Client: My target is a bacterial DUF1330 domain-containing protein: MAKAYVVAMLKINDAQAMGPYMTAVETTVTDHGGRYLVRGGAQHYTEGDPNPVAVVLEFPDSDSAIEWKSSGAYQEILPFRLDNSEGPLVICDGV

My starting binder is this nanobody: QVQLVESGGGSVQAGGSLRLSCAASGNDISRYDVGWFRQAPGKEREGVAALGSKSGSTYYADSVKGRFTVSLDNAKNTVYLQMNSLKPEDTALYYCAAAAGISRNQILRARLYYYWGQGTQVTVSA

Predicted complex (target, then binder):
Amino acid sequence: MAKAYVVAMLKINDAQAMGPYMTAVETTVTDHGGRYLVRGGAQHYTEGDPNPVAVVLEFPDSDSAIEWKSSGAYQEILPFRLDNSEGPLVICDGV
Amino acid sequence: QVQLVESGGGSVQAGGSLRLSCAASGNDISRYDVGWFRQAPGKEREGVAALGSKSGSTYYADSVKGRFTVSLDNAKNTVYLQMNSLKPEDTALYYCAAAAGISRNQILRARLYYYWGQGTQVTVSA
């Protein structure tokens, strides 16, 4: 079964206001079997003028990623990210 | 953090109208994507209408398009589903649901919603 990935390219507009999200998000991810592969690491090459913060999460399967996205723990902190950052996010299958 | 209570269900003859209400408490409902879902006995739950939080845009399943309208009253913290030209096949238990961060192409996907009401019955007789 293919693993699933959350891939995001974010611009943080208010880092202090993101605090509650940043403090809690990793636990929500690990509670659903996920882990960070990229969390704002240096960007060594870019095309298309991407947002400065790259995020990649890995989950055991797409069901786990969807359950995470819709979980109570995540939904309660998600507004802190949505209100204080912008950029695309996708959940997709790996190879 | 948001609680949802549906109301406005009931019995009506085919061709009639009903307005369902989804009253929210605990948080501002306008911050969430809100969907209306229905489930008839022996069938899977299906999305019928939704309102996107960021765009304010409305979305409808093909089976209700032109007959149902979703709207928001910010002052009352309430989302409505106006159902016109009702048919017997609209008979179902209707739920409202809310979640943040749902993209428009998936806004009728029940799996993406976290907050749910307990439902209100709509019965349409021939």
């Amino acid at each position: 079964m293919a693993k699933a990935y959350v891939v995001a390219m974010l611009k943080i507009n208010d880092a202090q206001a993101m605090g509650p999200y940043m403090t809690a998000v990793e636990t929500t991810v690990t509670d659903h079997g996920g882990r960070y592969l990229v969390r704002g690491g240096a960007q060594h090459y870019t095309e298309g003028d991407p947002n400065p913060v790259a995020v990649v999460l890995e989950f055991p399967d797409s069901d786990s990623a969807i359950e995470w996205k819709s979980s109570g723990a995540y939904q309660e902190i998600l507004p802190f990210r949505l209100d204080n950052s912008e950029g695309p996010l996708v959940i997709c299958d790996g190879v | 953090q948001v609680q949802l209570v549906e109301s406005g269900g009931g019995s009506v003859q085919a061709g009639g109208s009903l307005r369902l209400s989804c009253a929210a408490s605990g948080n501002d409902i306008s911050r969430y994507d809100v969907g209306w879902f229905r489930q008839a006995p022996g069938k899977e739950r299906e999305g019928v209408a939704a309102l996107g939080s960021k765009s304010g845009s409305t979305y409808y399943a093909d089976s209700v398009k032109g007959r149902f309208t979703v709207s928001l009253d910010n002052a009352k913290n309430t989302v409505y589903l106006q159902m016109n030209s009702l048919k017997p096949e609209d008979t179902a238990l209707y739920y409202c649901a809310a979640a943040a961060g749902i993209s428009r192409n998936q806004i009728l996907r029940a799996r993406l919603y976290y907050y749910w009401g307990q439902g209100t019955q709509v019965t349409v007789s021939a």

Where do they meet?

Consultant: On a mostly helical surface running from target Asp63 to Asp83, plus Ile91 on a strand. The binder's CDR3 loop supplies most contacts, and CDR1 adds a salt bridge. Numbering is sequential along each chain, with no antibody scheme. All structures and binding effects here are computed estimates, untested by experiment.

Client: What is the expected outcome of binder mutation Arg31Lys, relative to the start?

Consultant: Likely comparable binding, so the start remains the current lead. Arg31 in CDR1 forms a salt bridge with target Asp83. Lysine keeps the positive charge but finds no stable partner, which suggests that this particular bridge is dispensable.

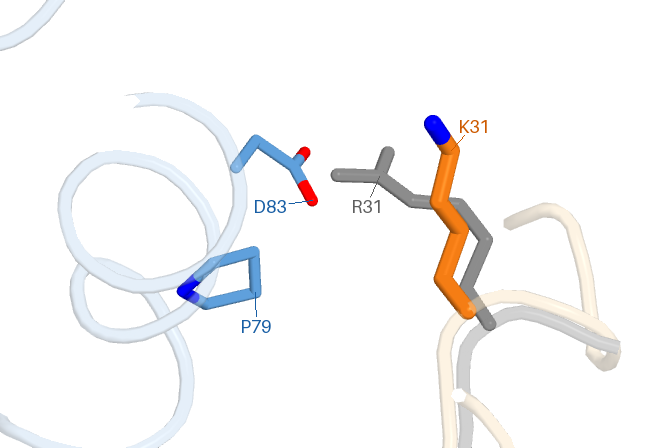
Arg31Lys near target Pro79 and Asp83, with the old side chain gray, the new one orange and target residues blue. Each close-up shows one of several predicted models, with close polar atoms joined by dashes; the text follows the consensus of the predictions, so the two can differ.

Client: If I leave Leu112Trp off my panel, do I miss a better binder?

Consultant: Yes, it is predicted to bind better and becomes the current lead. Leu112 in CDR3 rests against target Ile66. Tryptophan keeps that contact and also reaches target Lys69 and Ile91, so its broad ring probably buries more nonpolar surface.

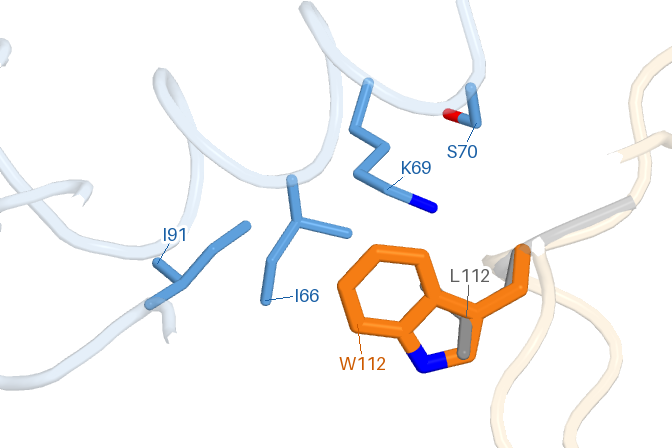
Leu112Trp with target Ile66, Lys69, Ser70 and Ile91.

Client: Would Tyr114Asn compromise the binder's hold?

Consultant: Yes, a weaker hold is expected. Tyr114 in CDR3 lies across target Ser70, Ser71 and Gly72, whereas asparagine meets Ser70 and Gln75. Small residues like serine and glycine leave a shallow surface, which a flat ring may cover better than a short amide.

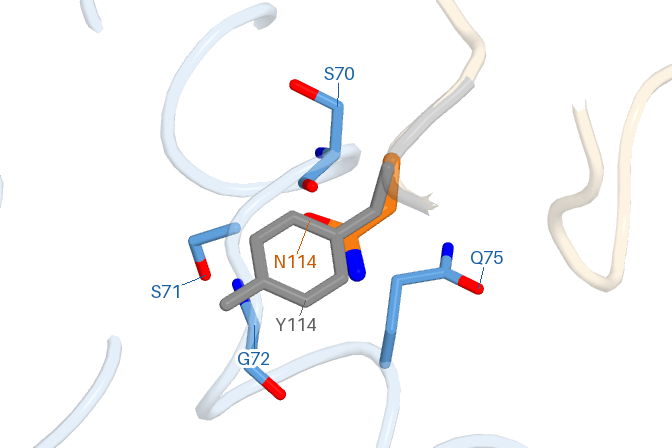
Tyr114Asn with target Ser70, Ser71, Gly72 and Gln75.

Client: If Arg111Ser were built, would it beat the current lead?

Consultant: Probably not; it is predicted to fall short. Arg111 in CDR3 pairs with target Asp63, leans on Ile66 and makes a backbone hydrogen bond to Ser70. Serine lacks the charge and reach for that salt bridge, a plausible cause, though the variant cannot be placed reliably.

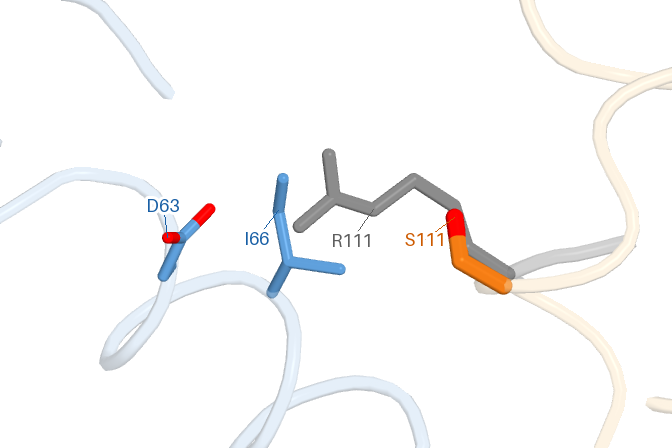
Arg111Ser with target Asp63 and Ile66.

Client: Consider Tyr115Phe. Does it raise, lower or preserve binding?

Consultant: It lowers predicted binding. Tyr115 in CDR3 hydrogen-bonds to target Glu76, while phenylalanine, lacking the hydroxyl, makes no lasting contact. The missing polar group may account for the loss in this design.

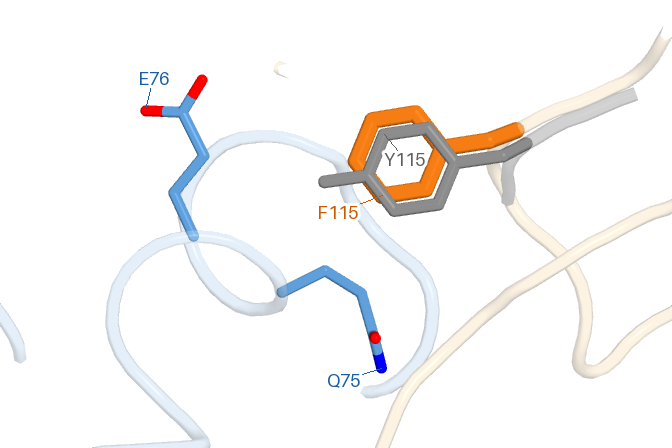
Tyr115Phe with target Gln75 and Glu76.

Client: Would Ala99Asn hurt the binder's grip?

Consultant: Yes, the modeled grip weakens greatly. Ala99 in CDR3 only grazes target Gln75, and with asparagine the binding arrangement becomes uncertain. So slight a contact cannot explain the drop; perhaps the loop has little room here.

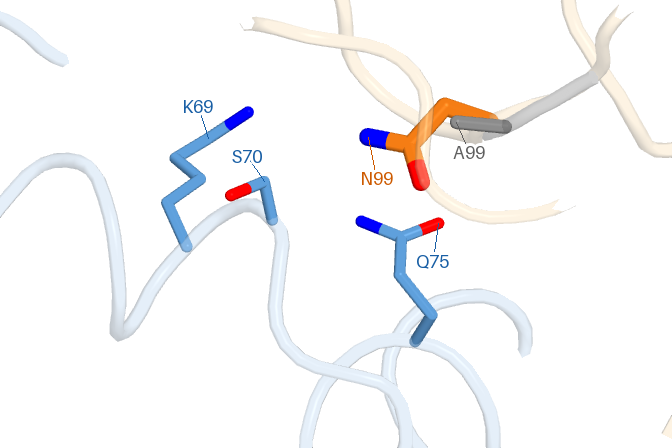
Ala99Asn with target Lys69, Ser70 and Gln75.

Client: What should I expect from Ala100Tyr, relative to the current lead?

Consultant: Greatly improved predicted binding, so it joins Trp112 in the current lead. Ala100 in CDR3 makes a backbone hydrogen bond to target Gln75 and touches Leu78. Tyrosine retains both and adds packing against target Gln75 and Pro79. Its ring appears to cover a largely nonpolar patch of helix that a methyl group leaves exposed.

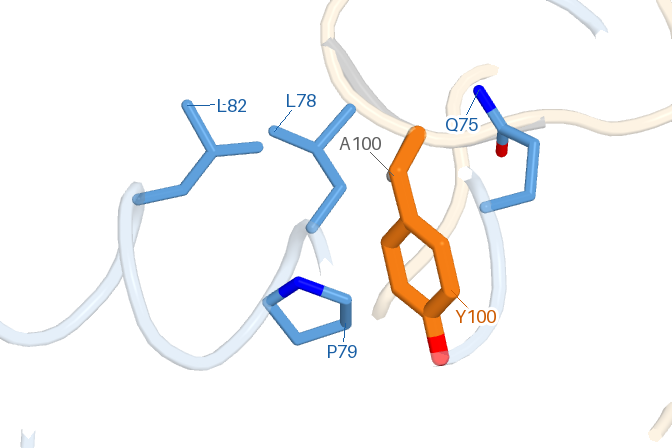
Ala100Tyr with target Gln75, Leu78, Pro79 and Leu82.

Client: Would skipping Ala99Trp mean missing a better binder?

Consultant: No, drop it; computed binding declines steeply. Alanine's faint contact with target Gln75 gives way to a complex with no dependable arrangement. I infer that the bulky ring crowds the interface or distorts CDR3.

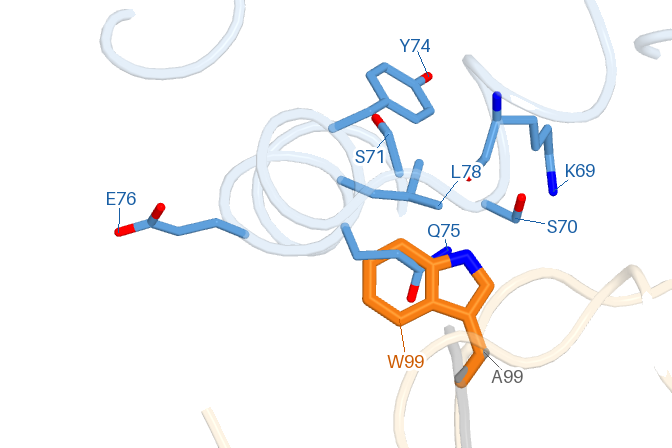
Ala99Trp laid onto the earlier design's pose, with nearby target residues including Lys69, Tyr74, Gln75 and Leu78.

Client: Is Asp28Thr likely to compromise the hold?

Consultant: Unlikely; the predicted hold stays about the same, and the current lead keeps Asp28. Neither residue at this CDR1 position engages the target consistently, so removing the negative charge apparently matters little.

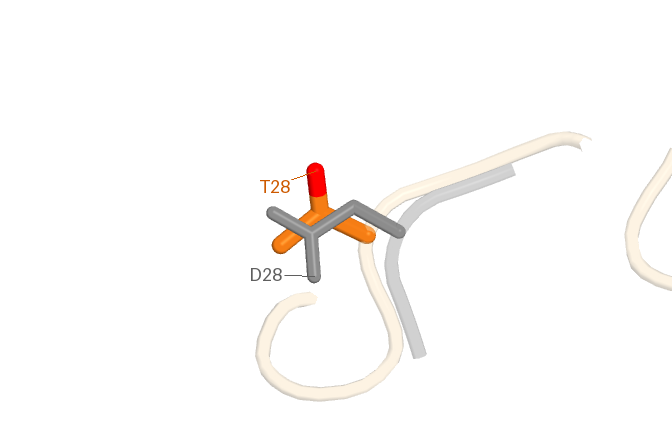
Asp28Thr, with no target residue close enough to be drawn.

Client: Assuming Ala99His were made, would it outdo the current lead?

Consultant: No, it is expected to fall far short. Alanine just brushes target Gln75, and the histidine variant has no trustworthy placement. Although smaller than tryptophan, histidine may still exceed the space available.

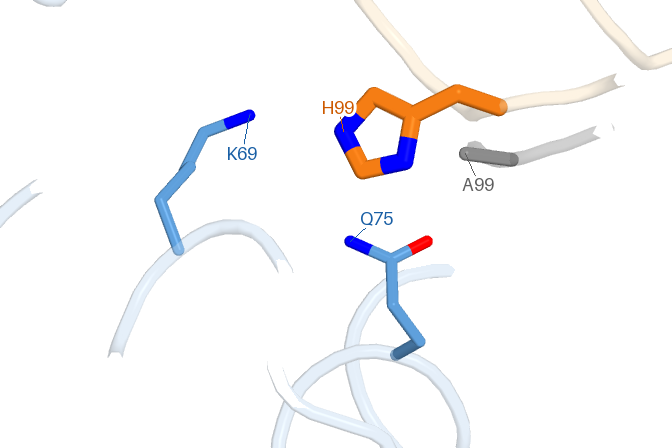
Ala99His with target Lys69 and Gln75.

Client: Take Tyr115Phe again, now alongside Tyr100. Does binding rise, fall or hold?

Consultant: It holds in the prediction, and Tyr115 stays. In this design the tyrosine shows no hydrogen bond to target Glu76, and either ring merely skims Gln75. The hydroxyl seems to have no job to lose here, so a mutation's cost can depend on the rest of the binder.

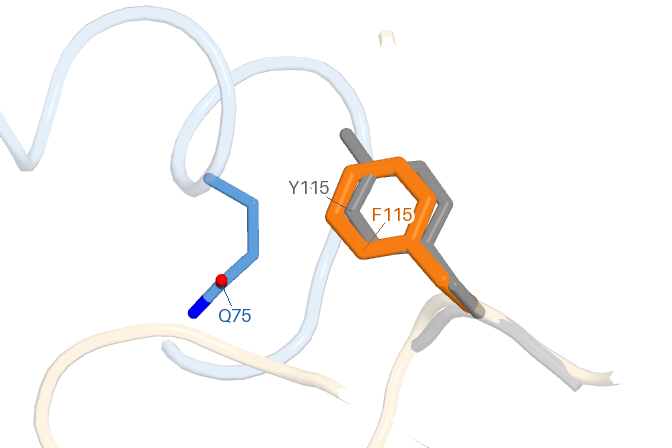
Tyr115Phe with target Gln75.

Client: Would Tyr100Arg hurt the grip?

Consultant: Yes, it is predicted to weaken it. Arginine keeps the backbone hydrogen bond to target Gln75 and the contact with Pro79, and gains Leu82 and a salt bridge to Asp83. However, it gives up tyrosine's packing against target Gln75 and Leu78. Exposed charge pairs compete with water, and this one apparently cannot repay the loss.

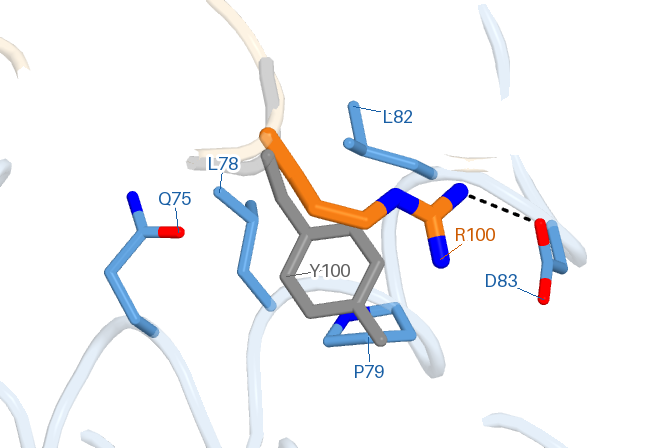
Tyr100Arg with target Gln75, Leu78, Pro79, Leu82 and Asp83.

Client: How is Tyr114Met expected to compare with the current lead?

Consultant: Binding is predicted to be severely impaired. Methionine still meets target Ser71 and Gly72 but trades Ser70 for Gln75. That swap alone hardly explains so large a drop. Together with the asparagine result, it suggests that a rigid, flat ring matters here.

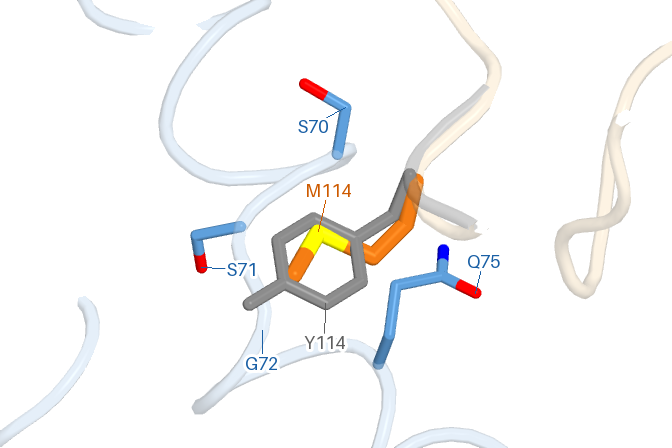
Tyr114Met with target Ser70, Ser71, Gly72 and Gln75.

Client: If I pass over Tyr100Ile, am I losing a better binder?

Consultant: No, modeled binding falls sharply. Isoleucine preserves the backbone hydrogen bond to target Gln75 and touches Leu78 and Pro79, but loses the packing against Gln75. Being hydrophobic seems insufficient: a short, branched side chain probably cannot lie along the helix as tyrosine does.

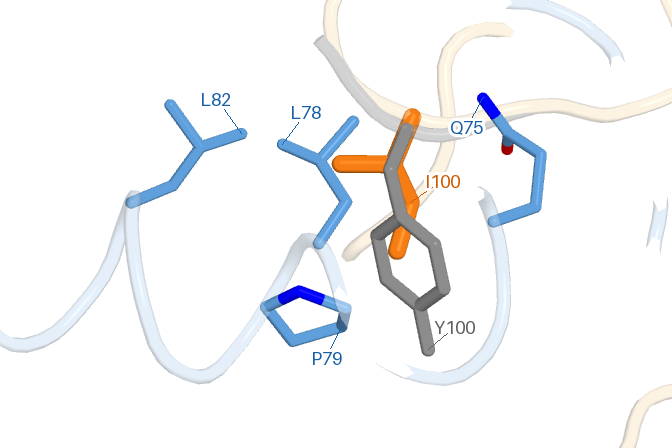
Tyr100Ile with target Gln75, Leu78, Pro79 and Leu82.

Client: Would Ala99Ser + Asn105Arg + Tyr114His compromise the hold?

Consultant: Unlikely; the hold is predicted to tighten, and all three CDR3 mutations enter the current lead. His114 covers target Ser70, Ser71 and Gly72 as tyrosine does, and adds a hydrogen bond to the Ser70 backbone. Binder Ser99, like alanine, scarcely reaches target Gln75, and position 105 has no persistent contact before or after. The new bond is a plausible contributor, but no variant isolates it, so the credit belongs to the set.

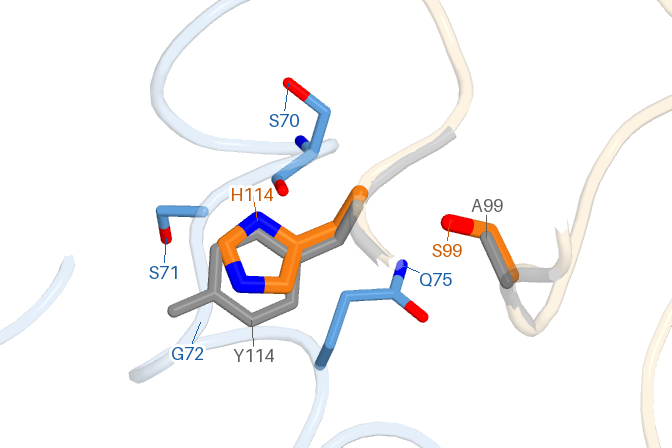
Tyr114His and Ala99Ser with target Ser70, Ser71, Gly72 and Gln75.

Client: If Arg31Leu were built, would it bind better than the current lead?

Consultant: Probably not; it is computed to bind worse. The salt bridge to target Asp83 disappears, and leucine offers no replacement. Lysine loses that bridge without a clear penalty in the starting design, so the difference may lie in keeping a positive or polar side chain near the acidic residue.

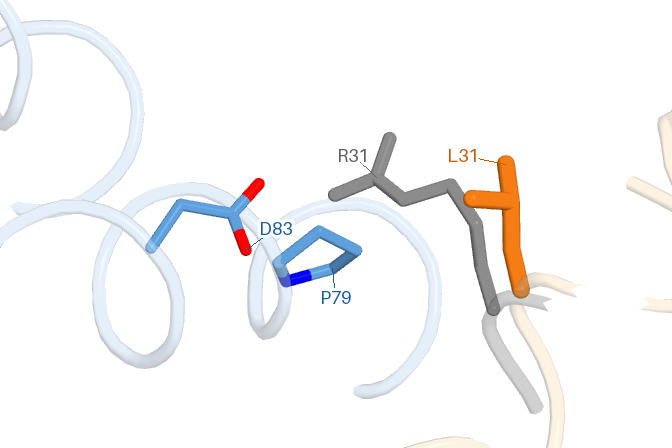
Arg31Leu with target Pro79 and Asp83.

Client: Consider Gly101Phe. Is binding raised, lowered or preserved?

Consultant: Greatly lowered, by the prediction. The backbone hydrogen bond from this CDR3 position to target Lys69 survives, and binder Gln1 even gains a hydrogen bond to target Glu76. The contacts don't explain the result. Glycine may permit a loop shape or close approach that phenylalanine cannot.

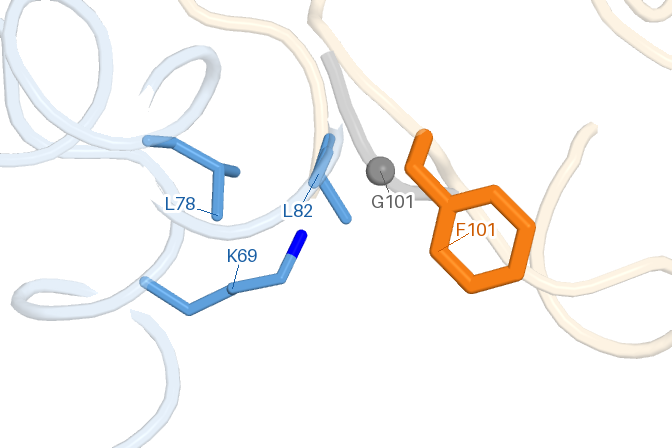
Gly101Phe with target Lys69, Leu78 and Leu82.

Client: Would Tyr115His hurt the binder's grip?

Consultant: No, binding is expected to hold steady, and the current lead is unchanged. Tyr115 hydrogen-bonds to target Glu76 in this design, while histidine has no regular partner. That bond therefore looks optional, and its loss may not fully explain the first Tyr115Phe result.

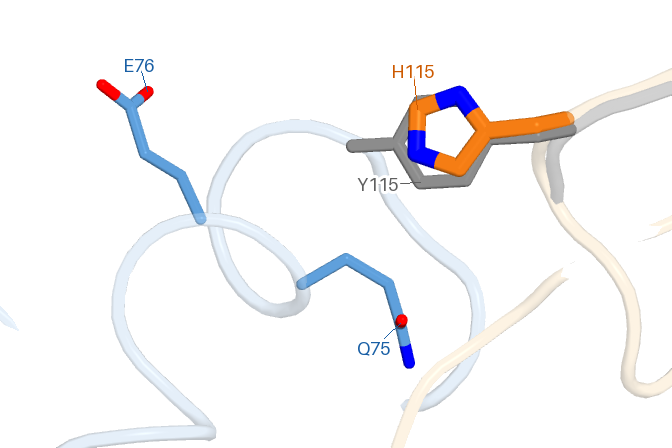
Tyr115His with target Gln75 and Glu76.

Client: What is the expected outcome of Lys54Arg + Ser99Thr + Arg111Gly against the current lead?

Consultant: Much poorer predicted binding, so none is kept. Lys54 in CDR2 and Ser99 only graze target Leu82 and Gln75, respectively, while Arg111 pairs with target Asp63 and rests on Ile66. The variant's placement is too uncertain to assign contacts. Removing the Arg111 side chain and enlarging position 99 both echo earlier setbacks, but the mutations' effects cannot be separated.

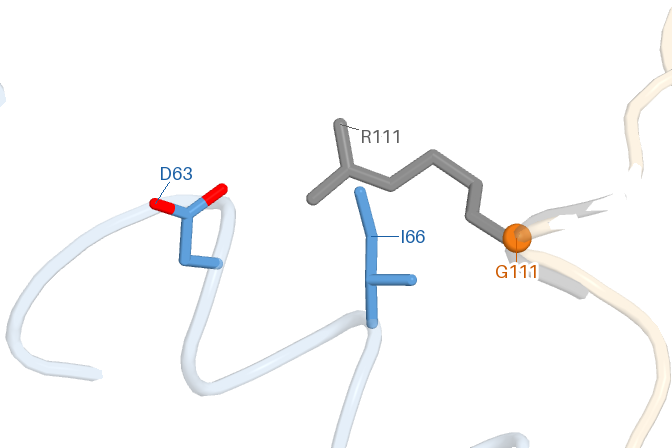
Arg111Gly laid onto the earlier design's pose, with target Asp63 and Ile66.

Client: Which design comes out best overall?

Consultant: The one carrying Ala99Ser + Ala100Tyr + Asn105Arg + Leu112Trp + Tyr114His. It is predicted to bind far better than the start, with a confidently modeled interface. Its sequence is: QVQLVESGGGSVQAGGSLRLSCAASGNDISRYDVGWFRQAPGKEREGVAALGSKSGSTYYADSVKGRFTVSLDNAKNTVYLQMNSLKPEDTALYYCAASYGISRRQILRARWYHYWGQGTQVTVSA

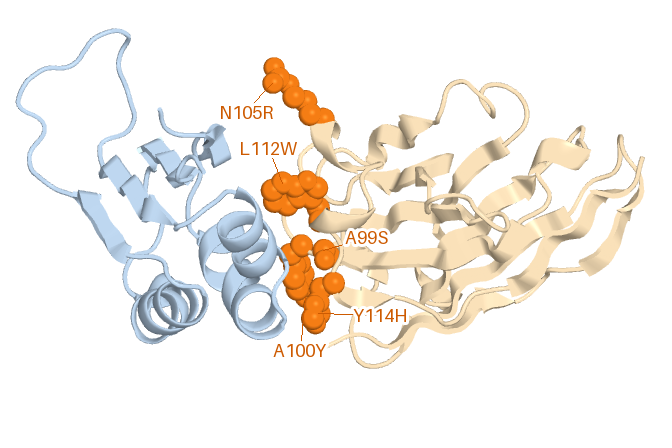
The final complex, with the target pale blue, the binder pale orange and side chains that differ from the start as orange spheres.

Client: What does this target want from a binder?

Consultant: The predictions favor CDR3 rings spread over its helical surface. Binder position 100 does best with tyrosine against target Gln75, Leu78 and Pro79, and position 112 with tryptophan against target Ile66, Lys69 and Ile91. Position 114 appears to need a flat ring over target Ser70 to Gly72, either tyrosine or histidine, though histidine is seen only alongside other mutations.

Around that core, they favor positive side chains near the target's aspartates: binder Arg111 at Asp63, and arginine or lysine at position 31 near Asp83. Binder Tyr115 and the backbone of Gln1 hydrogen-bond to target Glu76 in the final model, but the value of Tyr115 varies with the design.

They also favor keeping binder position 99 as small as alanine or serine, and leaving Gly101 alone. Avoid bulk at those two positions, shortening Arg111, placing leucine at 31, or giving up the rings at 100 and 114. At position 100, even a new salt bridge is not predicted to make up for the ring.